A nanobody against a Pseudomonas PqqD family chaperone

The starting design is a 120-residue nanobody that lies across the strands of its target, a lasso peptide biosynthesis chaperone of the PqqD family from Pseudomonas, and reaches a neighboring helix with its CDR3 loop.

Target sequence: MSEITLSTHLSRVPDLIATEMDGDLVMMSIEKGQYFGIGGIGSRVWTLLETPMSIADLARIILQEYEVDEVTCQADLLTFAQDLLDHGVVRAS

Starting nanobody: QVQLQESGGGLVQAGGSLRLSCAASGSTSSILAMGWYRQAPGKEREQVAGIFRNGITYYADSVKGRFTISRDNDTVYLQMNSLKPEDTAVYYCAAYLRSRKGFRELEQYWGQGTQVTVSS

In silico complex, binder last:
Amino acid sequence: MSEITLSTHLSRVPDLIATEMDGDLVMMSIEKGQYFGIGGIGSRVWTLLETPMSIADLARIILQEYEVDEVTCQADLLTFAQDLLDHGVVRAS
Amino acid sequence: QVQLQESGGGLVQAGGSLRLSCAASGSTSSILAMGWYRQAPGKEREQVAGIFRNGITYYADSVKGRFTISRDNDTVYLQMNSLKPEDTAVYYCAAYLRSRKGFRELEQYWGQGTQVTVSS
């Protein structure tokens, strides 16, 4: 498996149905027939991914919008991105 | 934490109709989506229709225009019209429950299945 880094770009895969419920995102992968939920800052990250974006750029925007520590933000985004990749809801490049 | 009970399956001639029901019980307030899947012998299980709690629906291309999913409280229905022999399968109800942590696959529960057989 390739290790992702802050320079890795993420983009949404095309076959997802997503909607907001109670402030969280709930989505279904058409290809996999699986349902997912995203809450908190993760839902903002998902919105930013309307346009392909590097993890470094995602972190920069989150740091501007939320009161979080830079090292913690970067680590959490790498973990979150890996979760998205593992479940096939984003692609890396 | 939820139990799902399907009903409404049976034998029907091609061109006919059936209505499947799936009643949920237990911790139903946590259900965010429900759906119908089917599995024919020797094939992979596939989702044929889904409905989110807010009413957004999904249909597989193979059933669009013929099947309609709907929900009344904790019961989900699948109206199947213009049935074809290719629709013969065991139909399963599924429910997807709220997960409280970050990004996670929703907790999934299945019914026992109901047989639909469409004769030519």

Residues are numbered sequentially along each chain, not by an antibody scheme. All structures and outcomes here are computed predictions of the interface, not measurements.

The binder's CDR3 runs alongside a target strand, with backbone hydrogen bonds from Arg104 and Leu106 to target Gly37 and Tyr35. Between them, binder Phe103 sits in a largely nonpolar pocket between strand and helix. CDR2 covers the strand surface around target Ile17, Thr19 and Met21, and several binder side chains surround target Tyr35. Each round makes one or two swaps in the best design so far, called the reference.

Round 1 swaps E105K and L106S. Binder Glu105 hydrogen-bonds to target Gln34 and lies against Phe36, while binder Leu106 rests on target Tyr35 and Phe36. The calculations indicate that the pair disfavors complex formation, and it is dropped. The variant has no reliable pose from which to read contacts. Serine may be too small and polar to cover the aromatic rings, but its effect cannot be separated from the charge reversal.

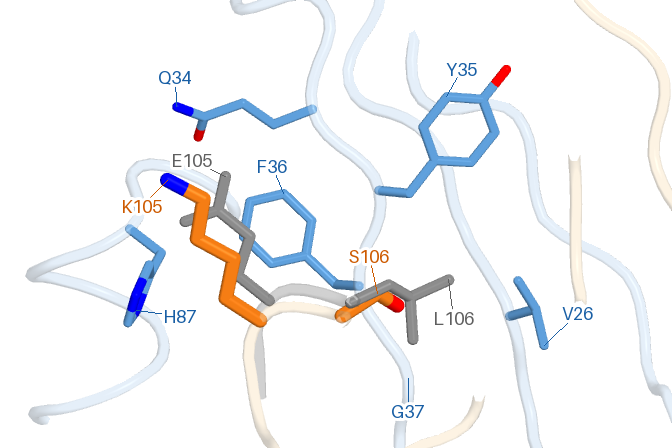
E105K and L106S near target Gln34, Tyr35 and Phe36, with old side chains gray, new ones orange and target residues blue. The close-ups each come from a single predicted structure, whose polar contacts are dashed; the description keeps to bonds found in a majority of the models.

Round 2 tries G50A in CDR2, where the glycine only grazes target Tyr35. Predicted target engagement is comparable to that of the reference, which stays in place. Alanine makes the same marginal contact, suggesting that there is room for a methyl group but little to gain from it.

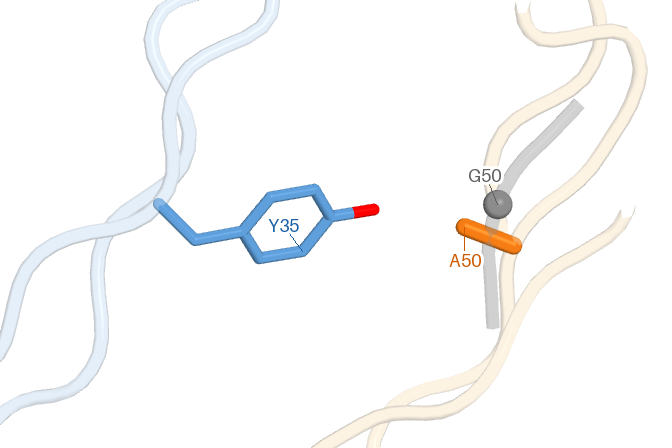
G50A beside target Tyr35.

Round 3 makes G102S, at a CDR3 glycine that brushes target Gly37, Ile38 and Gly39. The variant's affinity is estimated to be close to that of the reference, and glycine is retained. The serine finds no lasting partner on the target, which may be why it matters so little.

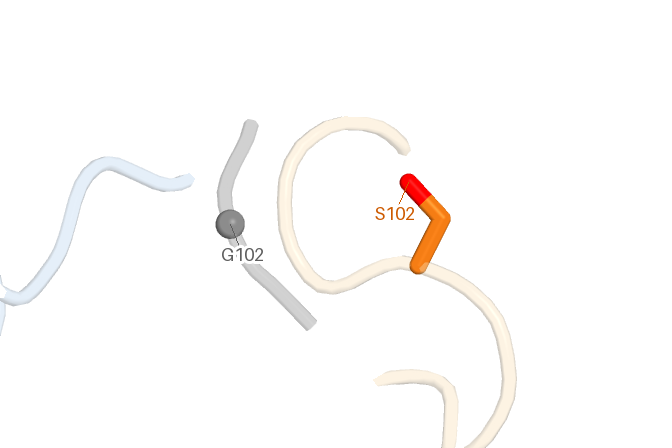
G102S, with the old binder laid onto the new pose and no target residue near enough to draw.

Round 4 combines R53A and N54T. Binder Arg53 forms a salt bridge with target Asp22, and binder Asn54 touches and hydrogen-bonds to target Thr19. The prediction is a worse binder, so neither swap is kept. No dependable pose emerges. Alanine cannot form the salt bridge, and branched threonine may place its polar group differently from asparagine; either could contribute.

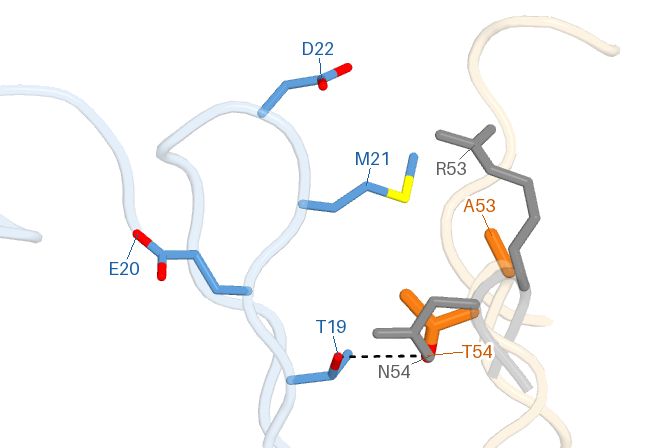
R53A and N54T near target Thr19, Met21 and Asp22.

Round 5 introduces Y96L, at a CDR3 tyrosine that leans on target Tyr35. The calculations indicate that this swap strongly disfavors complex formation, and the reference stands. Although the variant cannot be placed with confidence, the loss belongs to a single position. Leucine is hydrophobic too, so the site probably needs something more particular to tyrosine, such as its reach or flat ring.

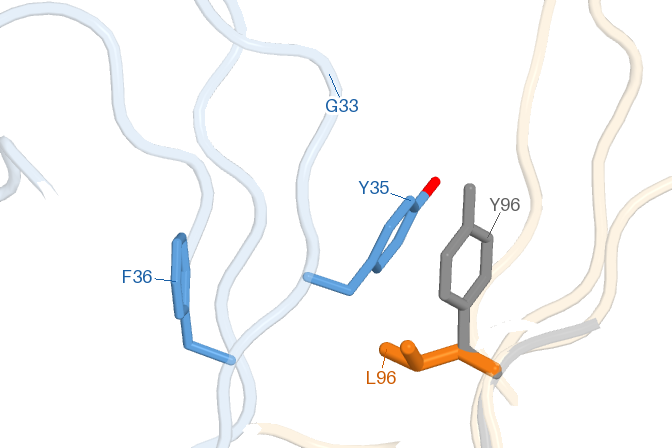
Y96L laid onto the earlier design's pose, with target Gly33, Tyr35 and Phe36.

Round 6 pairs F52D with F103I. Binder Phe52 spreads over target Ile17, Thr19, Met21, Val26 and Tyr35. Binder Phe103 occupies the pocket lined by target Met27, Phe36, Ile38, Phe80, Asp83, Leu84, His87 and Val89. Predicted engagement is greatly reduced relative to the reference, and the pair is discarded. The pose is uncertain, but chemistry casts suspicion on both swaps: aspartate brings a charge to a mostly nonpolar patch, and isoleucine is unlikely to fill the space of a phenyl ring.

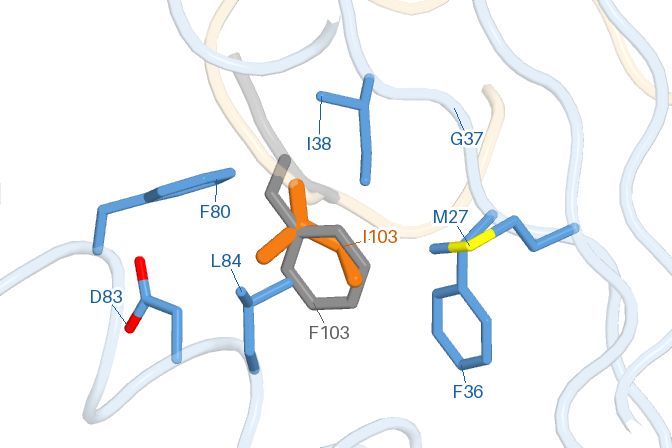
F103I among target Phe36, Ile38, Phe80 and Leu84.

Round 7 swaps F103Y and L106W, changing the same pocket residue and the leucine over target Tyr35 and Phe36. Affinity is estimated to be lower than that of the reference, which remains the starting design. Again the model does not settle on a pose. The added hydroxyl may be costly to bury, or tryptophan may be too bulky beside the paired backbones.

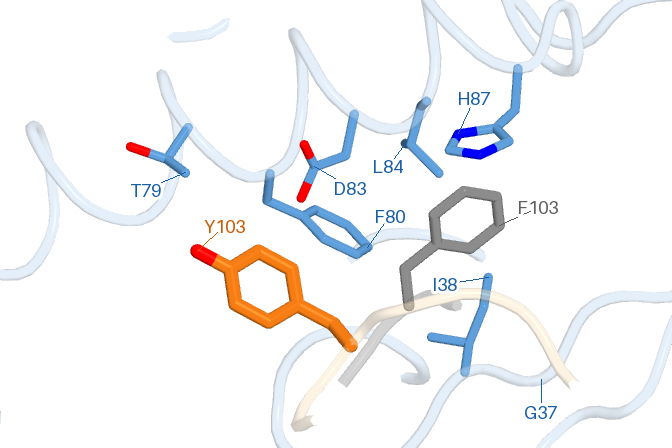
F103Y laid onto the earlier design's pose, with target Ile38, Phe80, Asp83, Leu84 and His87.

Round 8 makes L32D and E105R. Leu32 of CDR1 touches target Met21 and Val26, and binder Glu105 lies on target Gln34 and Phe36, hydrogen-bonding to the glutamine. The prediction is a better binder, which becomes the reference. Asp32 touches the same residues as the leucine did, and Arg105 keeps the packing without the hydrogen bond. Elsewhere, binder Gly102 gains a backbone hydrogen bond with target Gly39. This longer strand pairing may underlie the gain, though neither swap can be credited alone. A positive charge at 105 is evidently acceptable here, which hints that L106S was the liability in round 1.

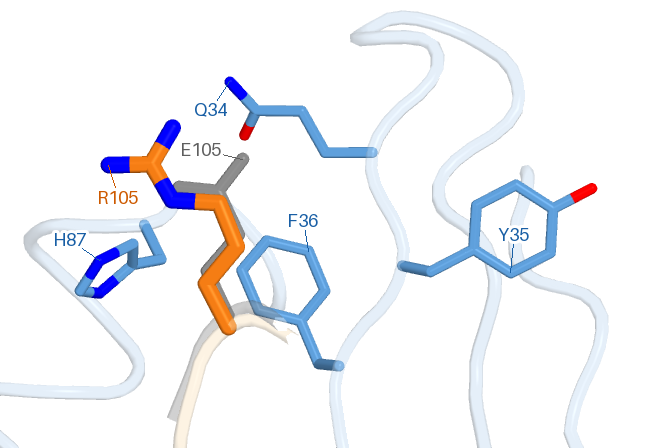
E105R near target Gln34, Phe36 and His87.

Round 9 tries N54Q with R98I. In the new reference, binder Asn54 hydrogen-bonds to target Thr19 and touches Met21, while binder Arg98 has no persistent contact. The calculations indicate that the pair strongly disfavors complex formation, and it is set aside. No trustworthy pose is available. Glutamine may be too long for the bond to Thr19. Arg98, which bridges to target Asp22 in the starting design, may also supply a useful charge.

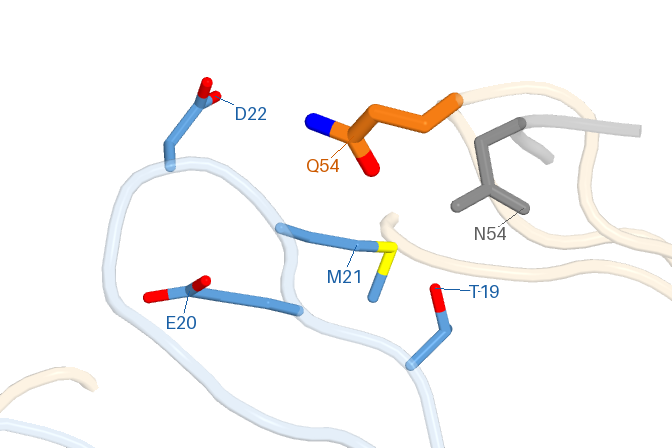
N54Q near target Thr19, Glu20 and Met21.

Round 10 combines R98K and L106K, replacing that same arginine and the leucine on target Tyr35 and Phe36. Modelled engagement is reduced, and the reference is unchanged. Binder Lys98 just reaches target Asp22. Binder Lys106 keeps the backbone bond but lies on target Gln34 and Tyr35, leaving Phe36. Other contacts shift as well: binder Gln47 moves its hydrogen bond from target Tyr35 to the backbone of Ile30, and binder Gly102 loses its bond to target Gly39. Leucine at 106 may help seat the whole loop, although the other swap could share the blame.

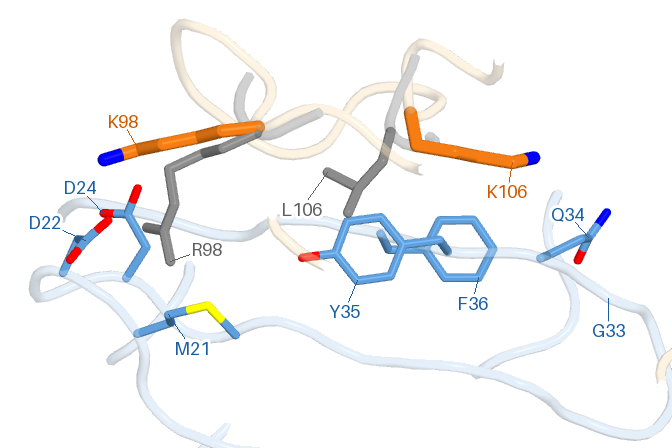
R98K and L106K with target Asp22, Gln34, Tyr35 and Phe36.

Round 11 introduces G102V and R104K. The old residues engage through their backbones, binder Gly102 with target Gly39 and binder Arg104 with target Gly37. Affinity is estimated to be higher than that of the reference, and both swaps are carried forward. Both bonds persist, Val102 now meets target Phe80, and binder Lys101 adds a backbone bond to target Gly39. Valine offers a nonpolar surface that the serine of round 3 lacks, a plausible source of the gain, though it is not tested apart from R104K.

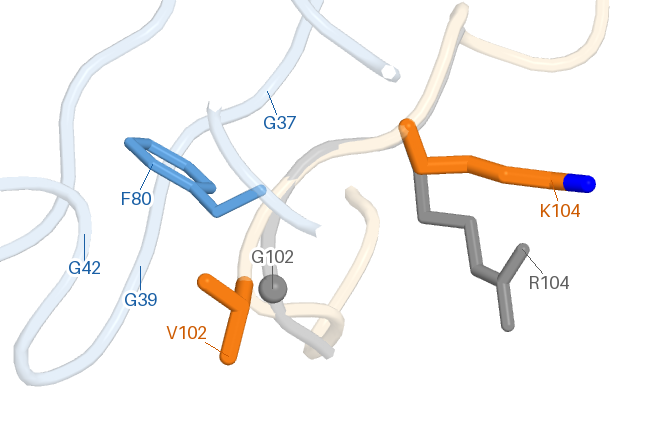
G102V and R104K near target Gly37, Gly39 and Phe80.

Round 12 swaps D32L and Y58H. Binder Asp32 now touches target Val26, and binder Tyr58 covers target Ile17, Met28 and Ile30. The prediction is a much worse binder, and the reference holds. The restored leucine contacts target Met21 and Val26, while His58 no longer reaches Ile30. Binder Lys101 loses its backbone bond, and binder Gln47 its packing on target Tyr35. The smaller, more polar histidine probably suits its hydrophobic patch poorly, and restoring leucine may undo part of round 8.

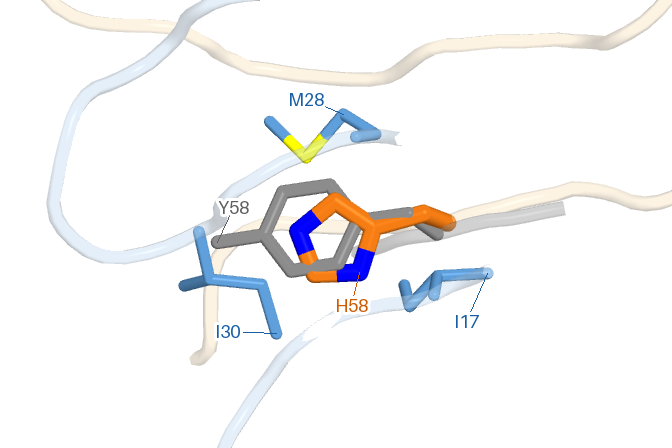
Y58H against target Ile17, Met28 and Ile30.

Round 13 makes N54S and S99N. Binder Asn54 hydrogen-bonds to target Thr19, and binder Ser99 skims target Asp24. The calculations indicate that these swaps disfavor complex formation, so they are dropped. Ser54 retains the hydrogen bond and nestles against Thr19, while Asn99 has no stable contact. These contacts do not explain the loss.

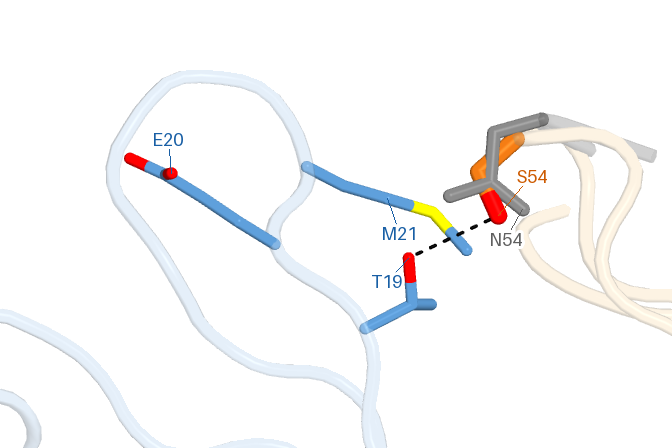
N54S near target Thr19, Glu20 and Met21.

Round 14 pairs V102S with F103L. Binder Val102 touches target Phe80, next to the pocket that holds binder Phe103. Predicted engagement falls far below that of the reference, which is retained. Ser102 keeps its backbone bond but gives up Phe80, and Leu103 stays in the pocket without reaching target His87 or Val89. Binder Lys101 also loses its bond to target Gly39, and binder Arg105 its contact with target Gln34. Poorer nonpolar packing against the helix is the likely cause, through either swap or both.

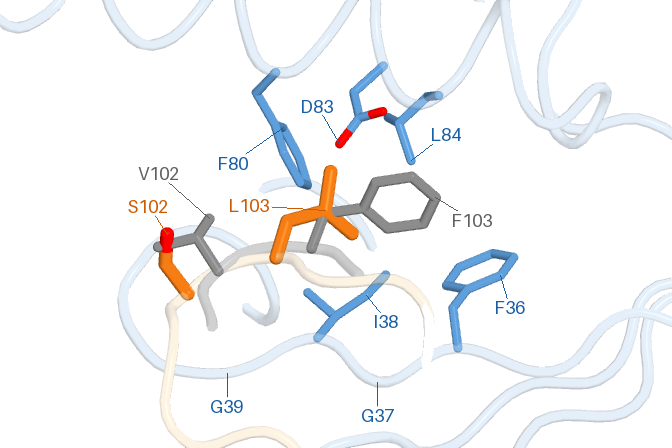
V102S and F103L with target Phe36, Ile38, Gly39, Phe80 and Leu84.

Round 15 tries F52Q and L106Y. Binder Phe52 spans the patch around target Ile17, Met21 and Val26, and binder Leu106 lies along target Tyr35, Phe36 and Gly37. Affinity is estimated to be far lower than that of the reference, and neither swap survives. The binder's placement is unresolved. A flexible, polar glutamine is probably a poor substitute for the ring, and tyrosine may crowd the site at 106.

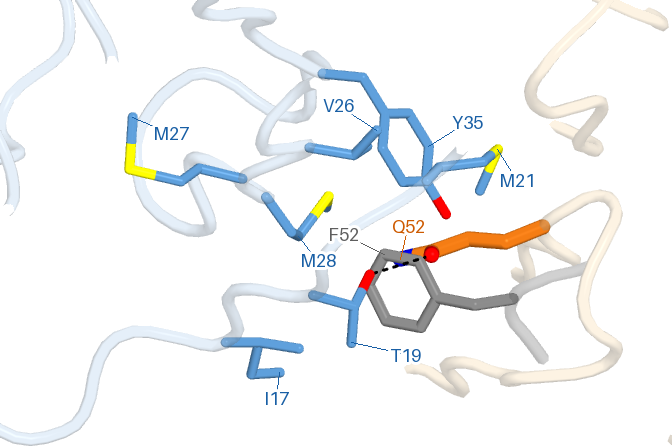
F52Q among target Ile17, Thr19, Met21, Val26 and Tyr35.

Round 16 introduces Q108E, at a CDR3 glutamine with no sustained target contact. The prediction is a better binder, and it becomes the reference. Glu108 has no regular partner on the target either, so the contacts leave the gain unexplained. An electrostatic effect on the otherwise basic loop is one possibility.

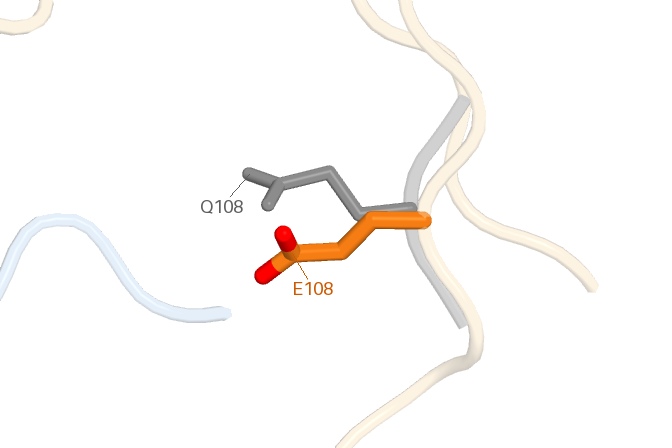
Q108E, with no target residue near enough to draw.

The round 16 variant is the best design overall. It carries L32D, G102V, R104K, E105R and Q108E, has a confidently modelled interface, and is predicted to bind far better than the start.

Final nanobody: QVQLQESGGGLVQAGGSLRLSCAASGSTSSIDAMGWYRQAPGKEREQVAGIFRNGITYYADSVKGRFTISRDNDTVYLQMNSLKPEDTAVYYCAAYLRSRKVFKRLEEYWGQGTQVTVSS

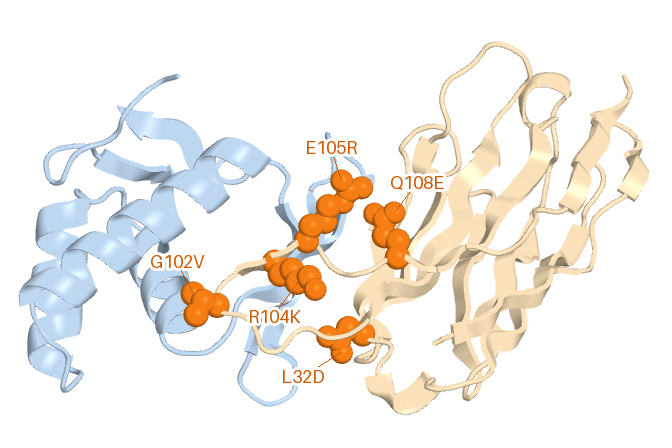
The final complex, with the target pale blue, the binder pale orange and side chains that differ from the start as orange spheres.

Against this target, the predictions favor a CDR3 whose backbone pairs with the stretch from target Tyr35 to Gly39. Along that loop they favor phenylalanine at 103 for the pocket between strand and helix, valine at 102 against target Phe80, and leucine at 106 over target Tyr35 and Phe36. The strand surface appears to want aromatic cover from binder Phe52, Tyr58 and Tyr96, though only Tyr96 is tested alone. At the polar rim, the preferred design keeps binder Asn54 on target Thr19 and binder Arg53 and Arg98 on target Asp22. Binder Asp32 and Arg105 are favored as a pair, Lys104 together with Val102, and Glu108 on its own.

The predictions argue against making the binder's aromatic contacts smaller or more polar, putting a polar or bulkier residue at 106, and replacing Asn54 or the rim arginines. Most of these cautions rest on paired swaps, so they are firmer for the combinations than for any single residue.